Designing a minibinder against a bacterial nucleotidyltransferase substrate binding protein-like protein

The starting design is a 64-residue minibinder that lays two of its three helices against a mostly helical face of the target, a bacterial nucleotidyltransferase substrate binding protein-like protein.

Target sequence: MNNPMRWKQRFENFTNAYQKLIMVVEYKNLKSDEIAKMALIQAFEFTFELVWKTLKDYMEEEGFEVNSPKAVLRQAYQANYISNGDVWMEALKKRNNTVHNYDASLMEETVNFIIDDFYPALKEWYLAFSERR

Starting binder: SEEEEERYRYFQYGFDRLAERSRNGELDPEVVRLLLAVVELYVDDGEEPLKSIARKLIELLRSQ

This is the structural model for those sequences.
């Protein structure tokens, strides 16, 4: 028996983290401040963790067994809980690849991906799942 | 795990960078507030060992 409130509690935790991500994304000097970029990457990793775990909890309530981030994202895409599956798969890759955290050019690539691709996709997901609460 | 050890080293690297800028008087107060907000996520909802590292970082930031 799943906990019918588990995904909603995790979604509430996500909402708190999402507000922090917004603060960093909207910082006017983000692209010129190395420490702000590091904060962005940490907020990204934290919110991504909460999204895939929220999706996992949601789908387990529906009776699915999804036991890895990749399996969760694939099933969520098939169920239309996320769109732009390539963006979400790239987010998983970025989150798993820690080498970009030390290399300036790879850090820039990750920062640009978060701002240009991931954050818009995350906002879409947030709005859709806010309606399901 | 090796993945958690890499995240631990990343936090430590960021901590060292922040401490350096703090000693040089080069920290923007807005950046400090952003970093505090993000690091608090790891204190509130994180797992060890990152949670303990996050607490130490918050202590450093508040002592500035």
């Amino acid at each position: 028996m799943n906990n019918p409130m588990r995904w909603k509690q995790r979604f509430e935790n996500f909402t708190n983290a999402y507000q922090k991500l917004i603060m960093v994304v909207e910082y006017k000097n983000l692209k010129s401040d190395e420490i702000a970029k590091m904060a962005l990457i940490q907020a990204f990793e934290f919110t991504f963790e909460l999204v895939w775990k929220t999706l996992k909890d949601y789908m387990e309530e529906e009776g699915f067994e999804v036991n890895s981030p990749k399996a969760v994202l694939r099933q969520a895409y098939q169920a239309n809980y996320i769109s732009n599956g390539d963006v979400w798969m790239e987010a998983l890759k970025k989150r798993n690849n820690t080498v970009h955290n030390y290399d300036a050019s790879l850090m820039e690539e990750t920062v640009n991906f978060i701002i240009d691709d991931f954050y818009p996709a995350l906002k879409e997901w947030y709005l859709a799942f806010s309606e399901r609460r | 795990s090796e993945e958690e050890e890499e995240r631990y080293r990343y936090f430590q690297y960021g901590f060292d960078r922040l401490a350096e800028r703090s000693r040089n008087g080069e920290l923007d107060p807005e950046v400090v507030r952003l970093l505090l907000a993000v690091v608090e996520l790891y204190v509130d909802d994180g797992e060890e060992p990152l949670k303990s590292i996050a607490r130490k970082l918050i202590e450093l930031l508040r002592s500035q």

On the binder's first helix, Tyr10, Phe11 and Tyr13 lie over the target's Met38, Gln42 and Tyr102, while Arg17 and Arg21 pair with target acids. The second helix runs from the target's Tyr27, past Ile35, to Phe46. All structures and effects here are computed, not measured, with each effect resting on a predicted interface's score. Each mutant is built on the current lead, the best binder so far, and compared with it.

The first mutant combines glutamate 3 to leucine with arginine 7 to serine, and ranks about level with the start. Leu3 trades a salt bridge to the target's Arg95 for nonpolar contact with it, and Ser7 removes a positive charge from beside that arginine. The effects may cancel, or both may be small. The start remains the lead.

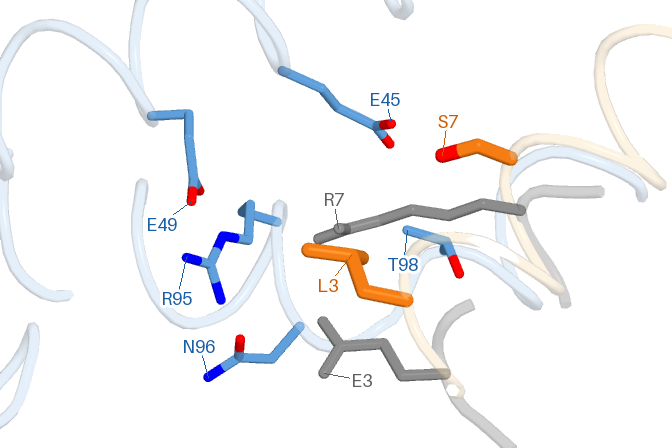
Glutamate 3 to leucine and arginine 7 to serine near the target's Arg95 and Thr98, with old side chains gray, new ones orange and target residues blue. Each close-up shows one of several predicted models, with close polar atoms joined by dashes; a bond that most other predictions lack is treated as absent in the text.

Changing tyrosine 10 to phenylalanine leaves predicted binding essentially unchanged. The hydrogen bond to the backbone of the target's Tyr102 goes, but the ring still meets Met38, Gln42 and Asn101 and adds Ile41. The hydroxyl seems dispensable, though the mutation is not kept.

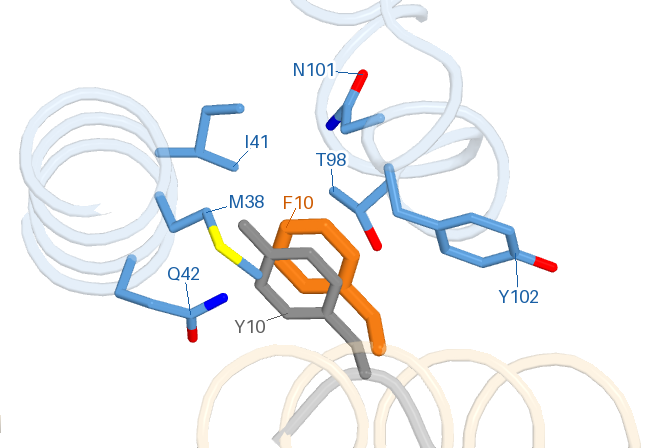
Tyrosine 10 to phenylalanine among the target's Met38, Ile41, Gln42, Asn101 and Tyr102.

Valine 38 to leucine is predicted to boost binding. On the second helix, valine touches the target's Gln42 and Ala43, whereas leucine meets Ala39 and Ala43. Alanines leave room on a helix surface, which the longer side chain plausibly fills better. This mutant becomes the current lead.

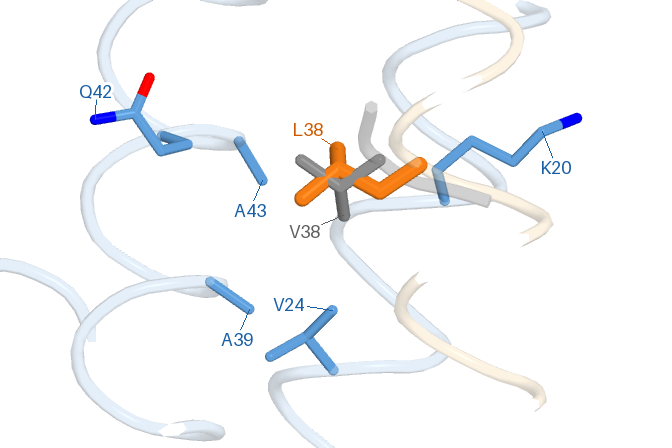
Valine 38 to leucine beside the target's Ala39, Gln42 and Ala43.

With aspartate 45 to alanine, the design ranks lower. In this lead, aspartate only grazes the target's Asn13 and Phe46, and alanine just brushes Phe46. So small a contact change does little to explain the result.

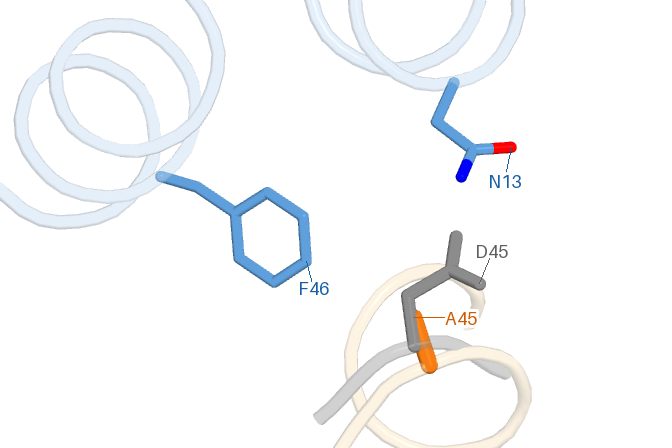
Aspartate 45 to alanine near the target's Asn13 and Phe46.

Tyrosine 10 to leucine is inferior by the score. Leucine touches the target's Thr98 and Tyr102 but gives up Met38, Asn101 and the backbone hydrogen bond. Since phenylalanine is tolerated, the likely loss is the broad aromatic ring.

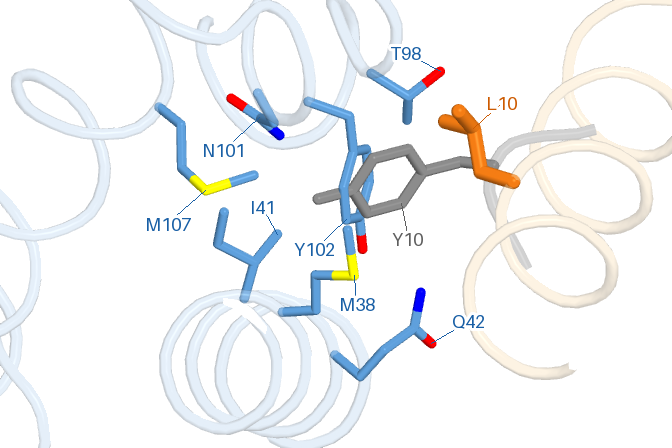
Tyrosine 10 to leucine with the target's Met38, Thr98, Asn101 and Tyr102.

A mutant pairing alanine 37 to methionine with leucine 38 to valine is predicted to bind worse. Met37 meets the same target residues as alanine, Lys20 and Met23, while Val38 lets go of Ala39. The reversion is the likelier cause, since leucine outranks valine when changed alone.

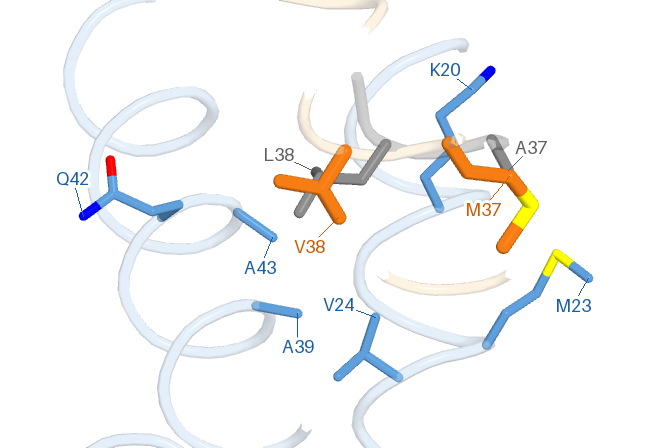
Alanine 37 to methionine and leucine 38 to valine by the target's Lys20, Met23, Ala39 and Ala43.

Arginine 21 to methionine, together with valine 31 to lysine, ranks far lower. The salt bridge to the target's Asp33 passes from position 21 to Lys31, but both positions lose their close contact with Ile35, and Lys31 also leaves Tyr27. The binder's Tyr10 loses its backbone hydrogen bond too. A relocated ion pair apparently cannot make up for these losses.

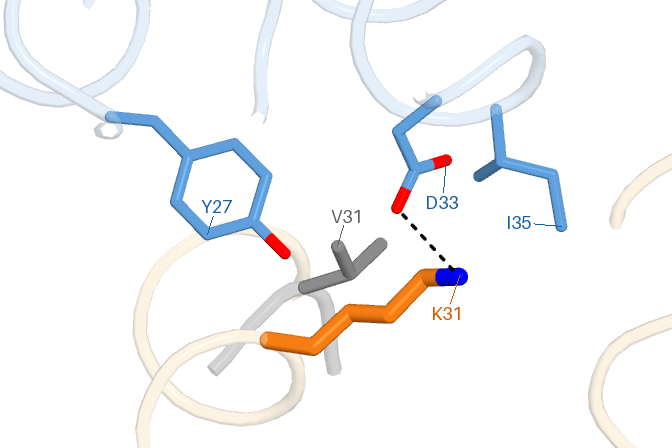
Valine 31 to lysine near the target's Tyr27, Asp33 and Ile35.

Combining glutamate 6 to alanine with alanine 37 to methionine makes no real difference to the rank. Position 6 only skims the target either way, and Met37 again finds just the target's Lys20 and Met23. This supports attributing the earlier drop with Met37 to the accompanying Val38.

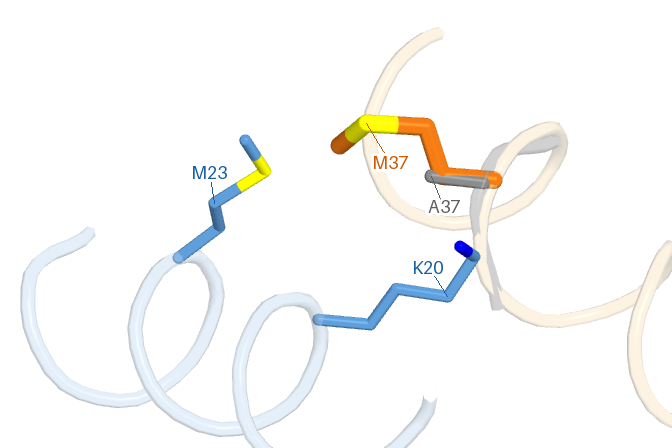
Alanine 37 to methionine against the target's Lys20 and Met23.

Serine 22 to glutamate is predicted to diminish binding. Neither residue, on the binder's first helix, makes a lasting contact with the target, so the contacts leave this result unexplained.

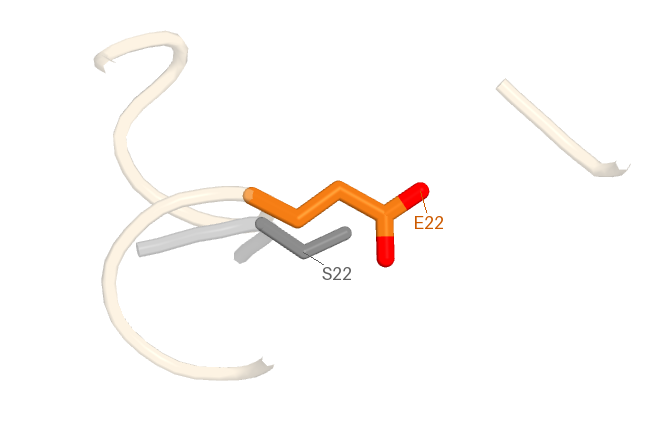
Serine 22 to glutamate, with no target residue near enough to draw.

When glutamate 30 to isoleucine joins leucine 41 to valine, the design is far inferior by the score. Position 30 stays on the target's Tyr27, but the shorter Val41 loses Asn16 and Ala17, keeping Lys20 and Phe46. Reduced reach at 41 is a plausible cause, though neither mutation is tested alone.

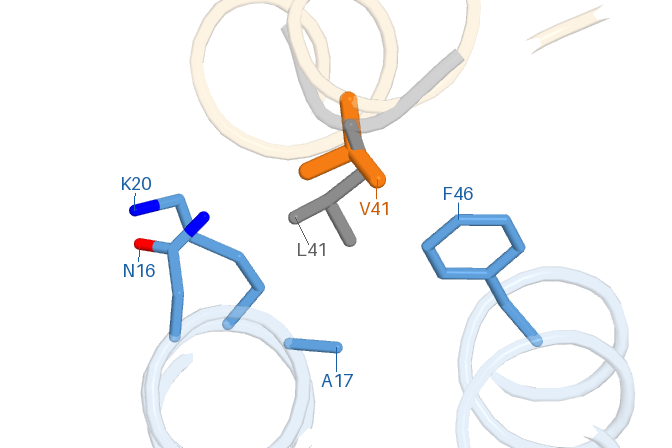
Leucine 41 to valine among the target's Asn16, Ala17, Lys20 and Phe46.

Glutamate 3 to aspartate plus valine 31 to asparagine ranks lower. Position 3 has little contact to lose. Asn31 hydrogen-bonds to the target's Asp33 and keeps Ile35 but leaves Tyr27, while the binder's Tyr10 and Tyr13 come off the target's Met38. As with lysine, a polar residue at 31 seems a poor exchange for valine.

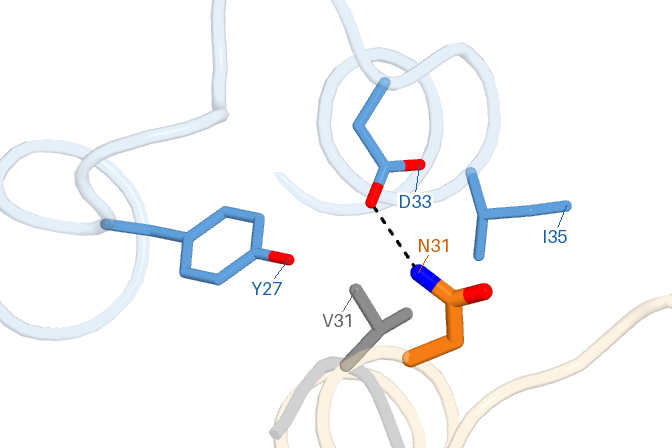
Valine 31 to asparagine beside the target's Tyr27, Asp33 and Ile35.

The mutant with arginine 17 to lysine and isoleucine 58 to threonine is predicted to bind far better. Position 17 swaps a salt bridge with the target's Glu34 for contact with Ile35, while position 58, on the third helix, stays clear of the target. The first helix settles differently: its Tyr13 hydrogen-bonds to Glu34, and its Tyr10 shifts from the backbone of the target's Tyr102 to that of Met38. This rearrangement may underlie the gain, but neither mutation can be credited alone. Both enter the current lead.

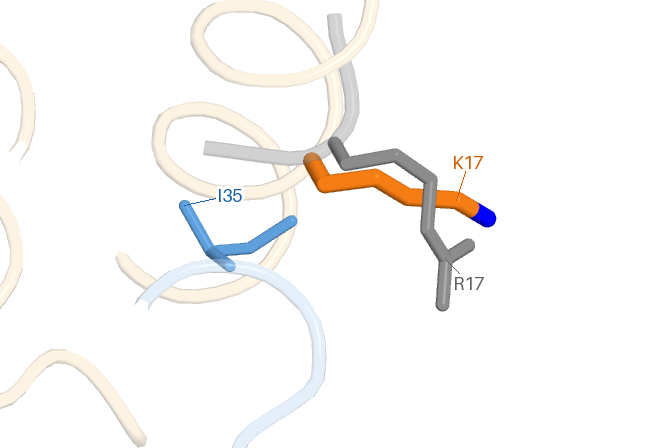
Arginine 17 to lysine by the target's Ile35, with the old binder laid onto the new pose.

Glycine 14 to methionine with tyrosine 42 to asparagine is inferior by the score. Met14 adds contact with the target's Ile35 and Met38. Asn42, however, loses the hydrogen bonds to the side chain and backbone of the target's Gln42 and hardly reaches Phe46. The binder's Tyr13 also leaves the target's Glu34, and the added bulk seemingly cannot offset all this.

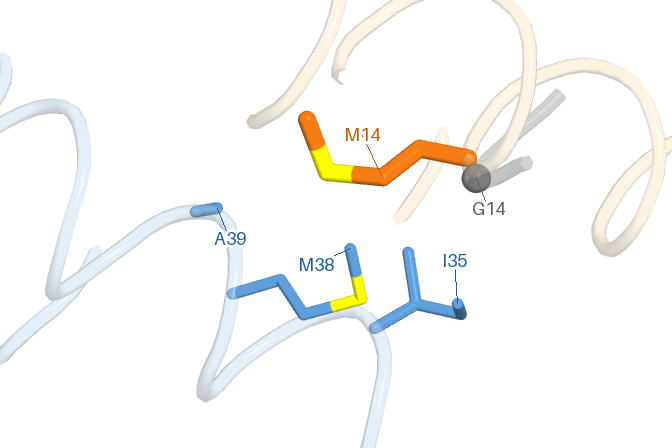
Glycine 14 to methionine near the target's Ile35, Met38 and Ala39.

Glutamate 3 to tyrosine and leucine 18 to glutamate together are predicted to diminish binding greatly. Tyr3 removes a like-charge pairing with the target's Glu45 and touches Val99, but Glu18 has only a trace of leucine's contact with Ile35. The binder's Tyr10 also loses its backbone hydrogen bond. A charge beside the nonpolar Ile35 is the more suspect change.

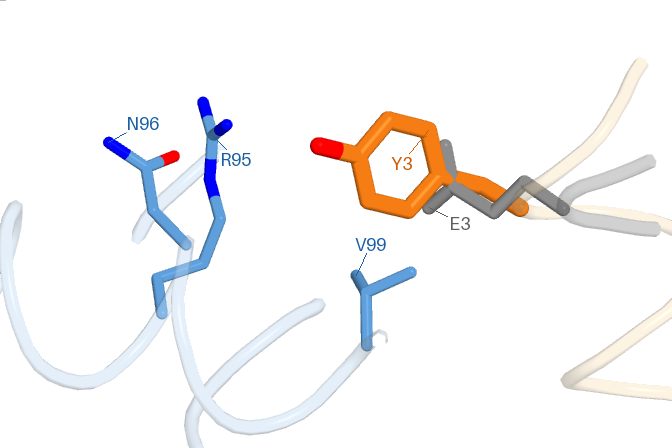
Glutamate 3 to tyrosine near the target's Arg95, Asn96 and Val99.

Leucine 38 to valine, now with leucine 61 to isoleucine, ranks lower. Position 61 is off the interface, and both residues at 38 touch the target's Ala39, Gln42 and Ala43. Those contacts do not explain the drop, although it agrees with the earlier preference for leucine.

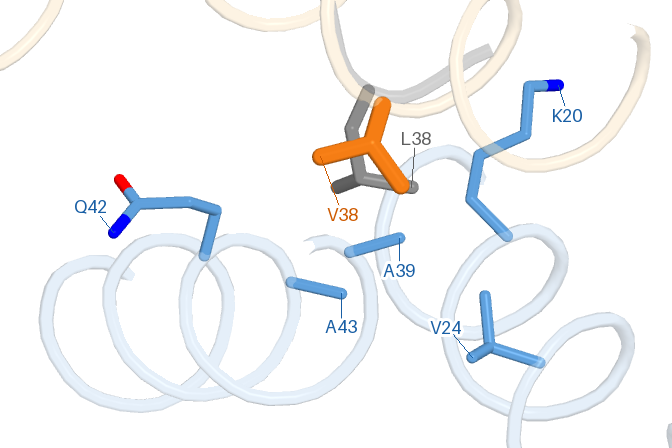
Leucine 38 to valine against the target's Ala39, Gln42 and Ala43.

A mutant carrying glutamate 6 to aspartate and leucine 34 to arginine is predicted to bind far worse. No reliable bound arrangement emerges, so new contacts cannot be read. Glu6 is peripheral, whereas Leu34 sits against the target's Met23, Val24 and Tyr27, a largely nonpolar patch that probably resists a charged side chain.

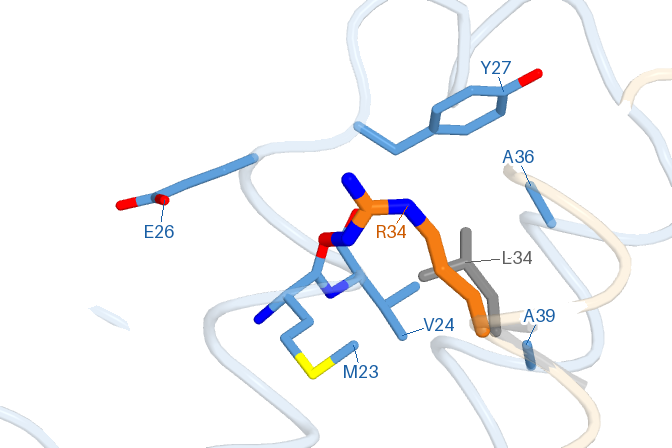
Leucine 34 to arginine by the target's Met23, Val24 and Tyr27, in an uncertain pose.

Lysine 17 to glutamate ranks on a par with the current lead. Both side chains rest on the target's Ile35, presumably through their methylene groups. A positive charge thus seems unnecessary here, and the lead keeps lysine.

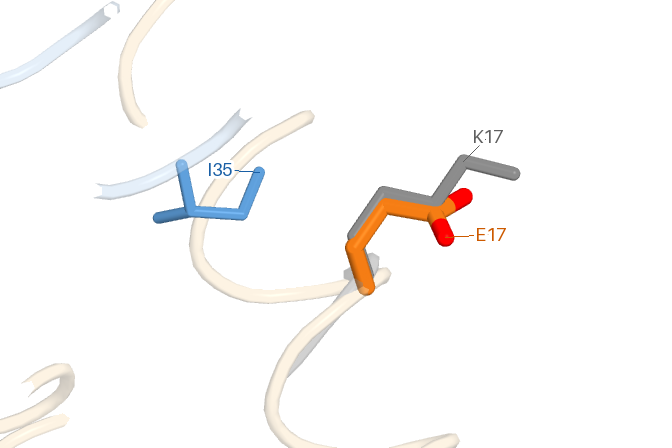
Lysine 17 to glutamate beside the target's Ile35.

With leucine 41 to isoleucine and aspartate 45 to glutamate, the design ranks far lower. Ile41 retains the target's Ala17, Lys20 and Phe46, while Glu45 leaves Phe46 and only brushes Asn13. Either that lost contact or the branching close to the backbone, which isoleucine shares with valine, could be responsible.

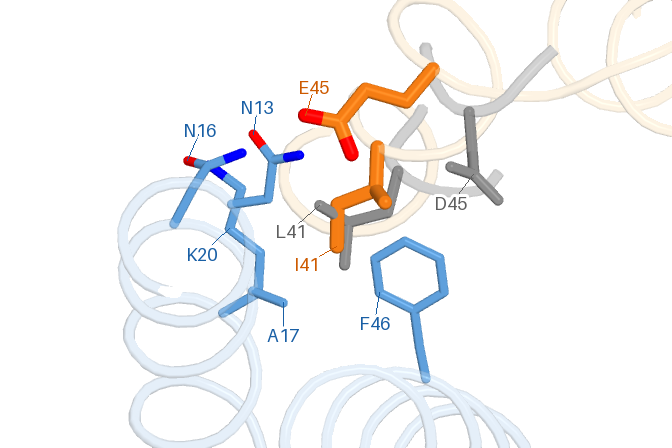
Leucine 41 to isoleucine and aspartate 45 to glutamate near the target's Asn13, Ala17, Lys20 and Phe46.

Aspartate 45 to lysine leaves predicted binding about where it is. Lysine keeps contact with the target's Phe46 and adds a salt bridge to Glu49, without evident benefit. Alongside the alanine and glutamate mutants, this suggests that reaching Phe46 matters more than charge. The lead is unchanged.

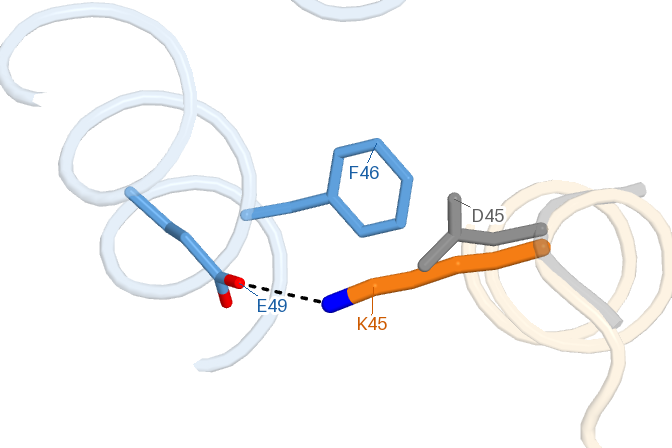
Aspartate 45 to lysine with the target's Phe46 and Glu49.

The best design overall carries valine 38 to leucine, arginine 17 to lysine and isoleucine 58 to threonine. It ranks far higher than the start, and its interface is predicted with confidence.

Final binder: SEEEEERYRYFQYGFDKLAERSRNGELDPEVVRLLLALVELYVDDGEEPLKSIARKLTELLRSQ

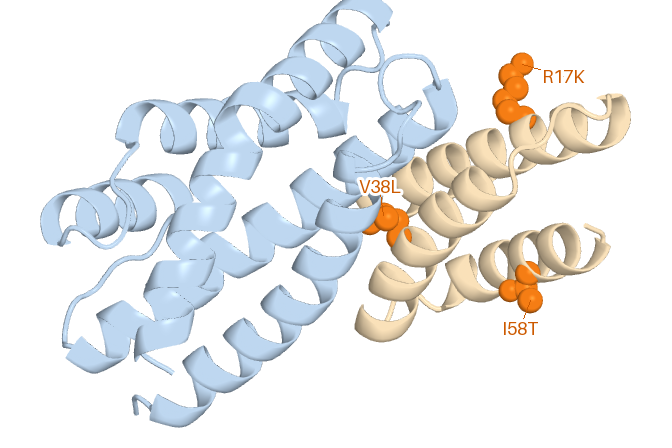
The whole final complex, target pale blue and binder pale orange, with side chains that differ from the start as orange spheres.

Against this target, the predictions favor an aromatic ring at binder position 10, over the target's Met38, and leucine at 38, over its Ala39 and Ala43. Evidence from paired mutations also favors leucine at 34 for the target's Met23, Val24 and Tyr27, leucine at 41 between its Lys20 and Phe46, and nonpolar residues at 18 and 31 around its Ile35. The best model holds the target's Gln42 with binder Tyr42, its Glu34 with Tyr13 and its Asp33 with Arg21. Positions 17 and 45 accept either charge, with the tolerated side chains touching the target's Ile35 and Phe46 respectively.

The predictions disfavor charged or polar residues at binder positions 18, 31 and 34, valine at 38, valine or isoleucine at 41, and small side chains at 42 and 45, though several of these appear only in pairs. Glutamate at 22 is also disfavored, for no visible reason. Overall, they favor preserving close nonpolar contact over adding salt bridges.